The starting design is a 118-residue nanobody modelled against RelE, an addiction module toxin from an unclassified Candidatus Omnitrophota bacterium. All structures and binding effects described here are computed, and none has been measured.

Target sequence: MGRFYCFYYSLSSGRMPVKEFVESLESKTQGKFSCLRRLLEELGKELKQPHSKHLGSNIFELRFQSEVGTIRVLYFFWEDKVVMTNAFVKKSVKVPLKEIELAKQRREIFIGNQQEER

Starting nanobody: QVQLVESGGGLVQAGGSLRLSCAASGSLSSFGEVGWYRQAPGKQRDFLAVIFSSGFSGYADSVKGRFTISRDNAKNTAYLQMNSLKVEDTAVYYCAAPRERFTRWDYWGQGTQVTVSS

Structure prediction before any mutation:
């Protein structure tokens, strides 16, 4: 099975919310993300708990601890890409529905843009 | 131009140890992360380990507990300590680094052969 490439979702402005979020984290936490991103690229859908969880509708979460709480990065698979849509600090046990809906919305936009670029 | 050069490979008996080195022509600390891969004849390239400039590291399950990745920024070198070697560890070992943090592996070394005999 082929390798995946992690890809940051871009807003129409060109800004990349997940990239900006990760770059704001402390160096130690950025290191955890870097390792998990590489594992995700190599393992794909075989990356399991405690690092990853399927949230339904083909939306997944990458999880890691930080000094400010548990970080969640939402993502989906598209062709050979892992597209990272949004990131946040989880303050409760459940992932907020609004974050899942945002990931789904960004997935629709991403796929539409890819088809236009072809 | 940044170049990576692996060294320390060779012939070793099963159960033995080797320490591989990855020397960089530029500052290793500017990469943000360094990884090790290997490729046996007729097989795909396997991820082994990654280390971030902060010292945080991660490992593929197949080598966890036997291999240790480290870096010495003053010597501009990353290392892979391989213990309890098995015949199955026979491969060409490569180090890699990205041009920018959180990006693809842009730079690869030429590889160093490790042969584990029974």
């Amino acid at each position: 099975m082929g390798r995946f490439y992690c890809f940051y979702y871009s807003l129409s402005s060109g800004r990349m919310p997940v990239k900006e979020f990760v770059e704001s984290l402390e160096s130690k936490t950025q290191g955890k993300f870097s390792c998990l991103r590489r594992l995700l690229e190599e393992l794909g859908k075989e990356l399991k708990q405690p690092h990853s969880k399927h949230l339904g509708s083909n939306i997944f979460e990458l999880r890691f601890q930080s000094e400010v709480g548990t970080i969640r990065v939402l993502y989906f698979f598209w062709e050979d890409k892992v597209v990272m849509t949004n990131a946040f600090v989880k303050k409760s046990v459940k992932v907020p529905l609004k974050e899942i809906e945002l990931a789904k919305q960004r997935r629709e936009i991403f796929i539409g843009n890819q088809q236009e670029e072809r | 131009q940044v170049q990576l050069v692996e060294s320390g490979g060779g012939l070793v008996q099963a159960g033995g140890s080797l320490r591989l080195s990855c020397a960089a022509s530029g500052s290793l600390s500017s990469f943000g992360e360094v990884g090790w891969y290997r490729q046996a004849p007729g097989k795909q390239r396997d991820f082994l380990a990654v280390i971030f400039s902060s010292g945080f590291s991660g490992y593929a399950d197949s080598v966890k507990g036997r291999f240790t990745i480290s870096r010495d920024n003053a010597k501009n070198t990353a290392y892979l300590q391989m213990n309890s070697l098995k015949v199955e560890d026979t491969a060409v070992y490569y180090c890699a680094a990205p041009r920018e943090r959180f990006t693809r592996w842009d730079y690869w070394g030429q590889g160093t052969q490790v042969t584990v005999s029974s």

Residues are numbered sequentially along each chain, not by an antibody scheme.

The nanobody sits mainly on a helical face of the target. In CDR1, E33 hydrogen-bonds to target S34 and forms a salt bridge with target R38. In CDR2, V50, F52 and F56 cover target Q30, G31, K32 and C35, while framework residues Y37 and F47 reach target L39 and E42. In CDR3, F102 lies against target V22, Q30 and F33, and R101, T103, R104 and W105 meet target Q30, R38 and Y5 between them. This design is the current lead at the outset, and each mutation is made on whichever design leads at the time.

## Design 1

What does R101I do in CDR3?

Result: The prediction is essentially unchanged, so the current lead stays. R101 hydrogen-bonds to target Q30, whereas isoleucine has no polar group on its side chain and finds no lasting partner. Binder F56 also leaves target K32. The bond to Q30 appears dispensable.

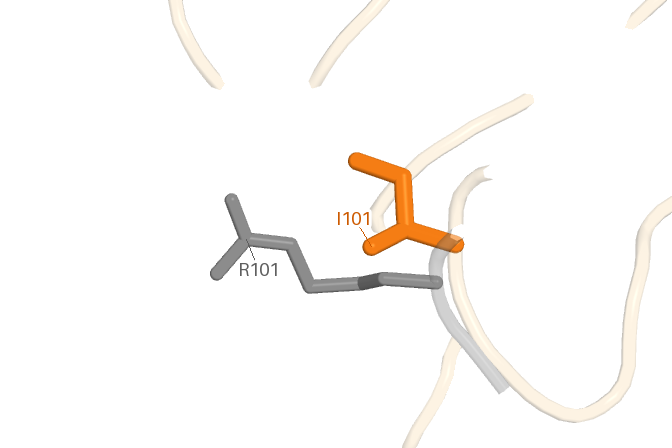
R101I, with the old binder laid onto the new pose, has no target residue near enough to draw; close-ups show old side chains in gray, new ones in orange and target residues in blue. Dashes in these pictures mark polar contacts in a single prediction; the text follows the consensus of the predictions, so the two can differ.

## Design 2

How does S54N fare in CDR2?

Result: It comes out level in the prediction and is not kept. S54 only grazes target S27 and K28, while the longer asparagine hydrogen-bonds to both the side chain and backbone of S27. Such bonds may do little more than replace bonds to water.

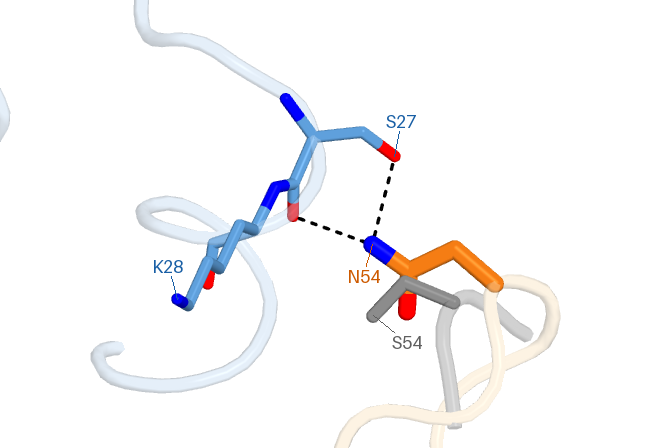
S54N is shown with target S27 and K28.

## Design 3

What follows from combining S54I, R101N and R104K?

Result: There is no clear predicted change, and the current lead stands. I54 rests on target G31, but N101 gives up the bond to target Q30 and K104 the contact with target Y5. The pose moves: binder F52 trades target G31 for C35, W105 bonds to target E42, and V50 and F102 lose their respective contacts with target C35 and Q30. These changes may offset one another.

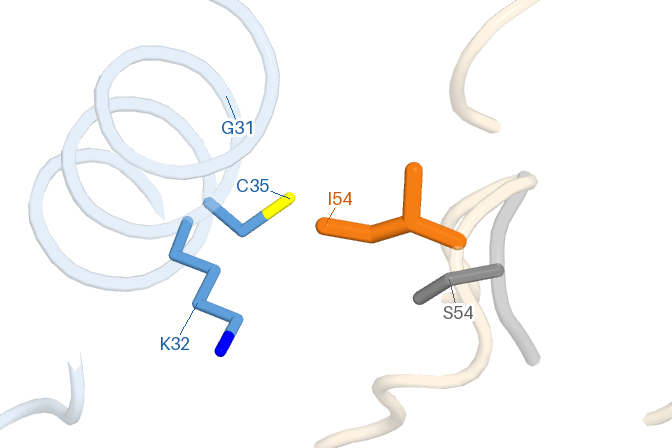
S54I is shown with target G31, K32 and C35, the old binder laid onto the new pose.

## Design 4

What if CDR2 takes V50K, S54R and S57I?

Result: The design comes out behind in the prediction and is dropped. No reliable pose emerges. In the current lead, V50 touches target C35, S54 skims target K28 and S57 has no stable partner. Lysine in a nonpolar contact or arginine beside a target lysine could be costly, but the mutations cannot be separated.

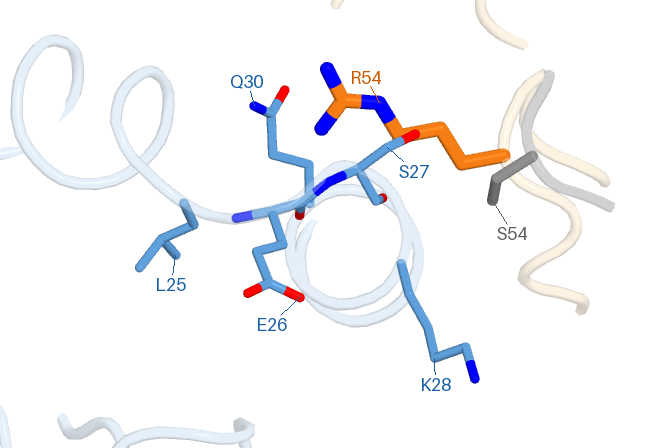
S54R, laid onto the earlier pose, is shown with target L25, E26, S27, K28 and Q30.

## Design 5

What is the effect of F102Y in CDR3?

Result: A predicted loss leaves the current lead in place. F102 nestles against target V22, Q30 and F33, with its backbone bonded to target R37. Tyrosine adds only a hydroxyl, yet the complex can no longer be placed with confidence. The site may lack room or a polar partner for that group.

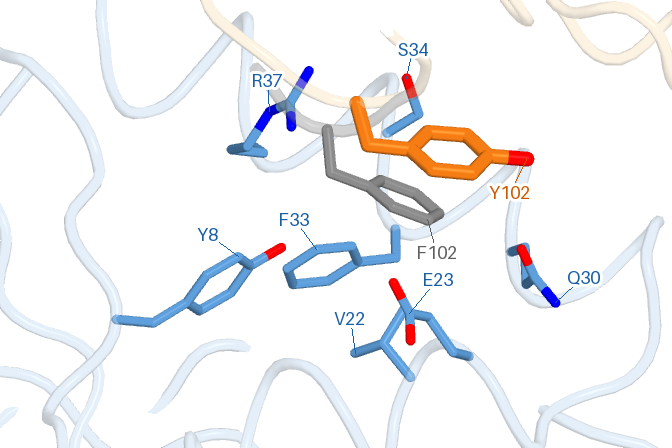
F102Y, laid onto the earlier pose, is shown with target Y8, V22, E23, Q30, F33, S34 and R37.

## Design 6

How does CDR1 respond to E33W?

Result: The mutation falls behind in the prediction and is discarded. The glutamate's carboxylate pairs with target R38 and accepts a hydrogen bond from target S34. Tryptophan is bulky and uncharged, so it probably cannot replace that pairing, though its pose is too uncertain to inspect.

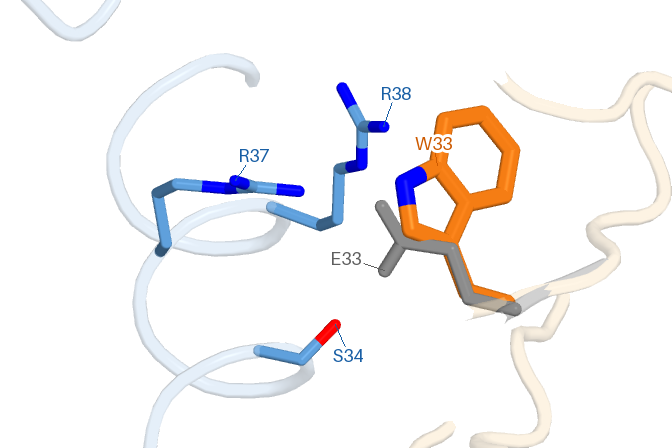
E33W, laid onto the earlier pose, is shown with target S34, R37 and R38.

## Design 7

What do S57G, F102Y and T103I do together?

Result: They give a predicted loss, and none is kept. The binding position is unresolved. S57 has no lasting contact to lose, and T103 binds target R38 through its backbone, which isoleucine could in principle also do. F102Y, already unfavorable alone, may be enough to explain the outcome.

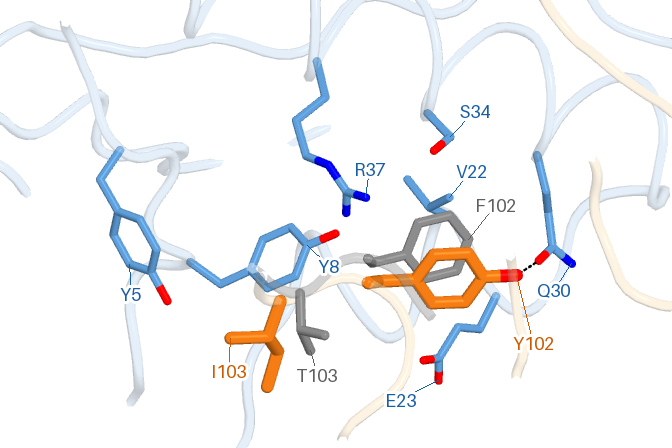
F102Y and T103I are shown with target Y5, Y8, V22, E23, Q30, S34 and R37.

## Design 8

What happens with R104P in CDR3?

Result: This design trails the current lead in the prediction and is set aside, with no dependable pose. R104 lies against target Y5, but design 3 loses that contact at no overall cost. The likelier problem is that proline constrains the backbone beside binder F102 and T103, whose own backbones bond to the target.

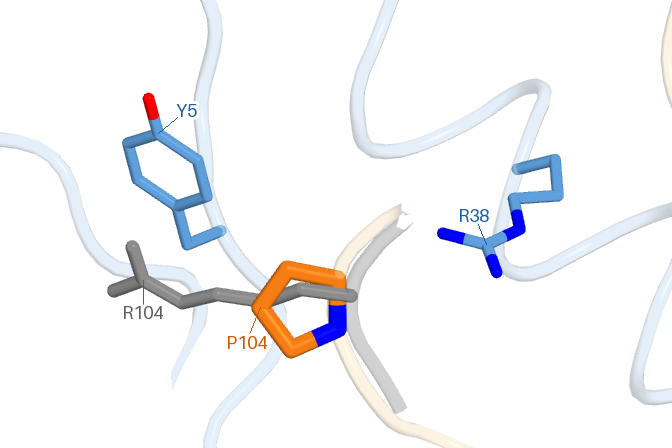
R104P, laid onto the earlier pose, is shown with target Y5 and R38.

## Design 9

How do F56R, P98K and R101K perform?

Result: The outcome is a predicted loss, so the current lead holds. F56 ordinarily covers target G31 and K32, P98 brushes target R38, and R101 bonds to target Q30. The variant has no trustworthy pose. New positive charges near K32 and R38 could be repelled, although no single mutation can be blamed.

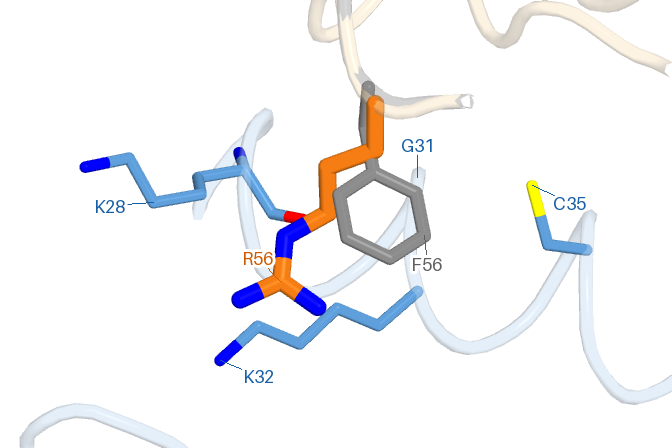
F56R, laid onto the earlier pose, is shown with target K28, G31, K32 and C35.

## Design 10

What comes of G58A, P98S and R101I?

Result: A large predicted gain makes this the current lead, with all three mutations carried forward. G58 only skims target C35, whereas the methyl of A58 settles on target G31. S98, like the proline, grazes target R38, and I101 replaces the bond to target Q30 with faint contact there and at K19.

Elsewhere, binder R45 packs against target M1 and bonds to its backbone, F56 exchanges target K32 for S27, and V50 leaves target C35. Since R101I alone is neutral, the gain presumably needs at least one of the other mutations. Removing proline may let CDR3 settle differently, but that is not tested separately.

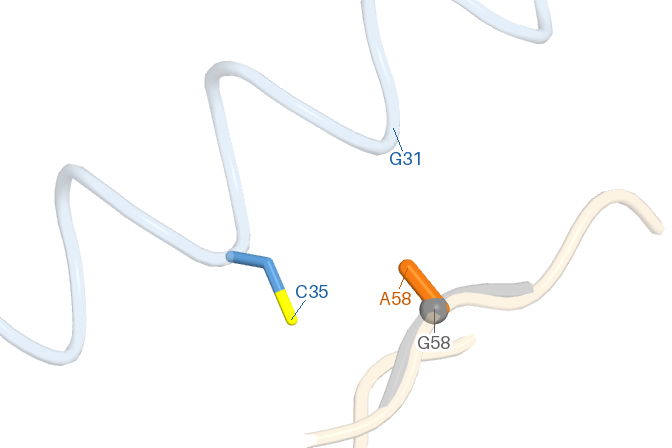
G58A is shown with target G31 and C35, the old binder laid onto the new pose.

## Design 11

Where do F52L, A58V and F102M leave the design?

Result: It comes out far behind in the prediction and is not kept. In the current lead, F52 spans target Q30, G31 and S34, and A58 touches G31. F102 contacts target Y8, V22, E23, Q30 and F33. Flexible methionine may fill that site poorly, or valine may crowd the helix, but without a credible pose the cause stays open.

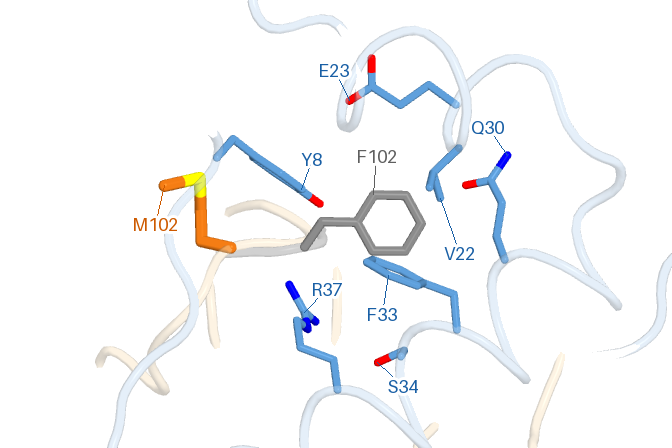
F102M is shown with target Y8, V22, E23, Q30, F33, S34 and R37.

## Design 12

What about F52L with A58G and D106S?

Result: The combination comes out ahead in the prediction and becomes the current lead. L52 keeps the contacts with target Q30 and G31 but not S34, while binder V50 now meets target S34 and C35. Position 58 returns to glycine and leaves target G31. Neither residue at binder position 106 has a stable partner.

Smaller CDR2 side chains may let V50 approach the helix, though the credit cannot be divided. Evidently A58 is not essential, and F52L is unlikely to explain design 11 by itself.

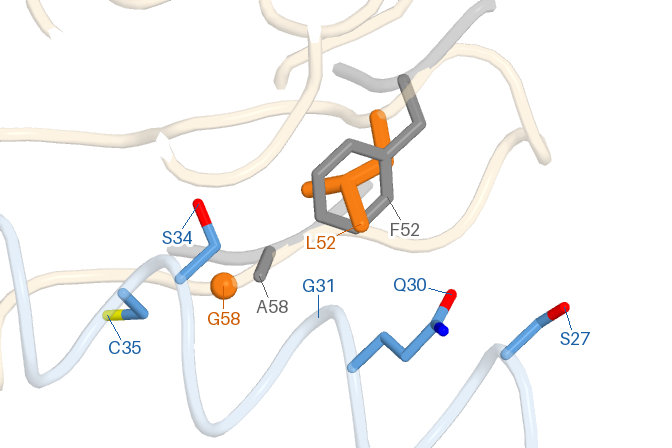
F52L and A58G are shown with target S27, Q30, G31, S34 and C35.

## Design 13

How does CDR3 fare with S98D, F102H and R104F?

Result: The predicted loss is large, and the current lead remains. H102 bonds to target Q30 and, through backbone contacts, to Y8 and R37. It still touches target V22 but loses phenylalanine's packing on E23, Q30 and F33. F104 lies against target Y5 and F7, and D98 has no steady partner, even in target R38. Binder F47 gains target E42 as V50 loses target S34. The new contacts may not compensate for a smaller, more polar ring at 102.

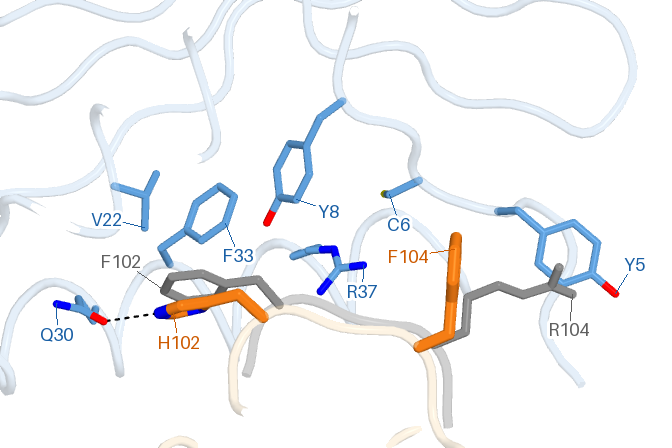
F102H and R104F are shown with target Y5, C6, Y8, V22, Q30, F33 and R37.

## Design 14

What does E33L do in CDR1?

Result: It falls far behind in the prediction and is dropped. Leucine is close to glutamate in size but can neither bond to target S34 nor pair with target R38, and no convincing pose is found. Taken with E33W, this suggests that the position needs its polar, charged group, and that bulk is not the only issue.

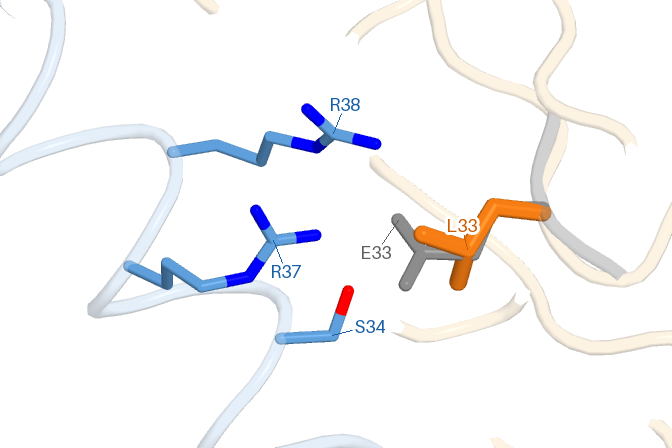
E33L, laid onto the earlier pose, is shown with target S34, R37 and R38.

## Design 15

What is the outcome of F56L, Y59T and R104L?

Result: They bring a large predicted loss and are not carried forward. In the current lead, F56 rests on target S27 and K28, Y59 brushes target C35, and R104 lies on target Y5. All three side chains shrink, but the variant's placement is too uncertain to show which change matters.

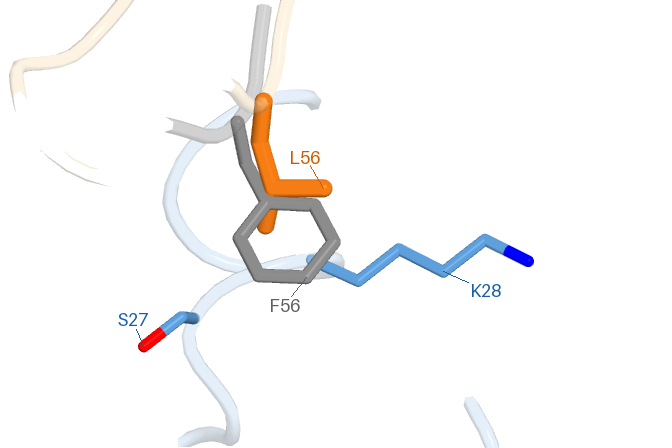
F56L is shown with target S27 and K28.

## Design 16

What happens when F56Y, G58L and S98L are combined?

Result: The design ends up far behind in the prediction, so the current lead stays. The pose shifts, taking Y56 from target S27 and K28 to G31, K32 and C35. L58 reaches target C35, L36 and L39, while L98 still only grazes target R38.

Binder Y37 and F47 gain contact with target E42, and V50 with target R38, but R45 loses target M1 and its salt bridge to E42. Leucine in place of glycine may push the binder into a less favorable position despite the added packing.

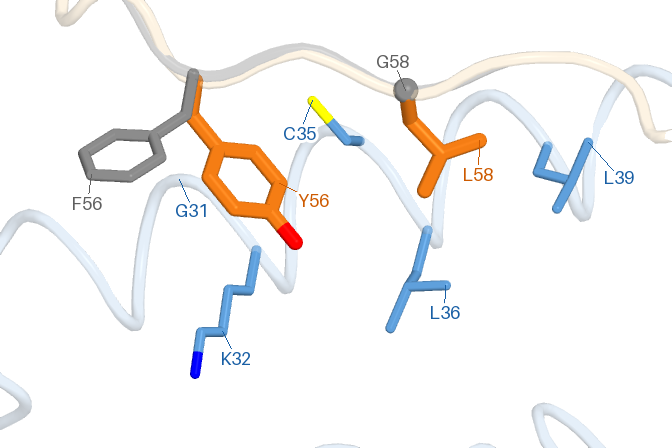
F56Y and G58L are shown with target G31, K32, C35, L36 and L39, the old binder laid onto the new pose.

## Design 17

How does F56Q fare in CDR2?

Result: It gives a predicted gain and is kept in the current lead. Q56 lies against target S27 and K28, just as the phenylalanine does. Binder Q44 gains target R3 and L52 gains target S34, while R45 loses its bond to the backbone of target M1. A flexible amide may suit these polar neighbors better than a hydrophobic ring, although it shows no new hydrogen bond.

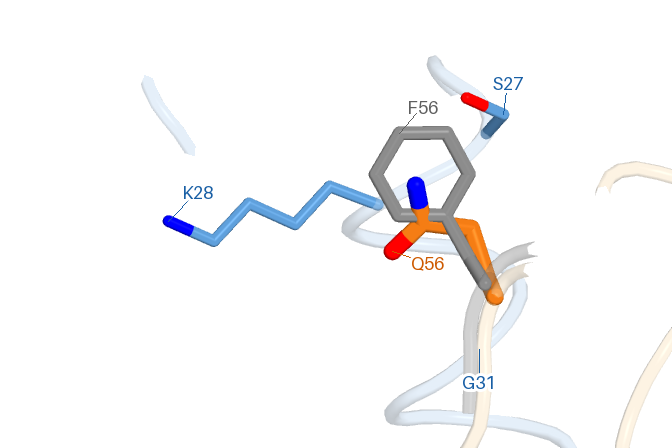
F56Q is shown with target S27, K28 and G31.

## Design 18

What do S54D, I101T and F102L do?

Result: A large predicted loss rules out keeping them. Positions 54 and 101 still make only glancing contact with target S27 and Q30, respectively. L102 touches just target Y8, giving up the backbone bonds to Y8 and R37 and the packing on V22, E23, Q30 and F33. Binder L52 also leaves target Q30, and E100 loses its salt bridge to target K19. F102L is the likeliest cause, though it is not isolated.

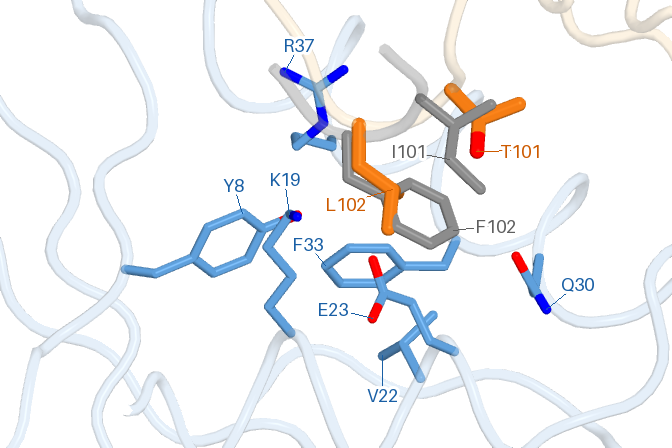
F102L and I101T are shown with target Y8, K19, V22, E23, Q30, F33 and R37.

## Design 19

What follows from Y59I, I101Y and W105R?

Result: The prediction puts this design far behind, and the current lead is unchanged. I59 loses a faint contact with target C35, and Y101 brushes target S34 and R37 instead of Q30. R105 loses tryptophan's packing on target R38, plausibly because like charges repel.

The pose changes too. Binder F102 now packs against target C6, Y8 and R37, losing V22 and the backbone bond to Y8, and the salt bridge from binder E100 to target K19 breaks. Any of the mutations could contribute.

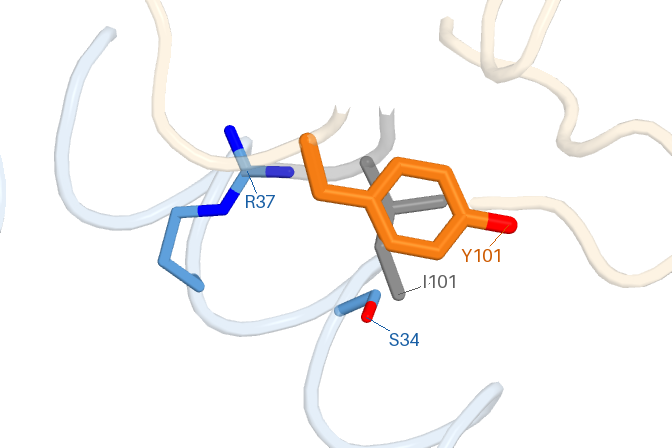
I101Y is shown with target S34 and R37, the old binder laid onto the new pose.

## The final design

The best overall is design 17, which carries F52L, F56Q, P98S, R101I and D106S. It comes out far ahead of the start in the prediction, and its interface is modelled with confidence.

Final sequence: QVQLVESGGGLVQAGGSLRLSCAASGSLSSFGEVGWYRQAPGKQRDFLAVILSSGQSGYADSVKGRFTISRDNAKNTAYLQMNSLKVEDTAVYYCAASREIFTRWSYWGQGTQVTVSS

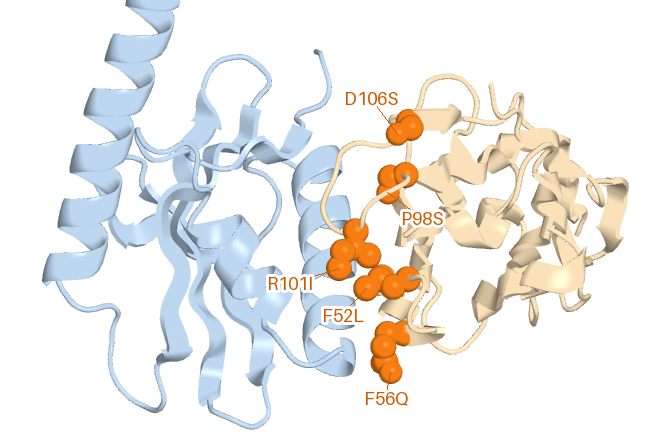
The final complex has the target in pale blue, the binder in pale orange and side chains that differ from the start as orange spheres.

## What this target wants

The predictions favor an acidic side chain at binder position 33, paired with target S34 and R38, and phenylalanine at 102, set against target V22, E23, Q30 and F33. Single mutations support both choices. Around them, the backbones of F102 and T103 bond to target Y8, R37 and R38, W105 covers target R38, and R104 rests on target Y5.

Along the helix from target S27 to C35, the predictions favor modest nonpolar side chains at binder 50 and 52, glutamine over phenylalanine at 56, and glycine or alanine at 58. The framework extends the interface: F47 meets target C35, R38 and L39, Y37 meets target E42, and Q44 meets target R3. Salt bridges join binder R45 to target E42 and binder E100 to target K19. Binder positions 54 and 101 accept some substitutions with little predicted effect.

The predictions argue against a hydrophobic residue at 33, tyrosine at 102 and proline at 104. Other replacements at 102, larger residues at 58 and new positive charges near target K28, K32 or R38 also look unfavorable, though that evidence comes only from combined mutations. Extra hydrogen bonds or packing do not by themselves ensure a predicted gain.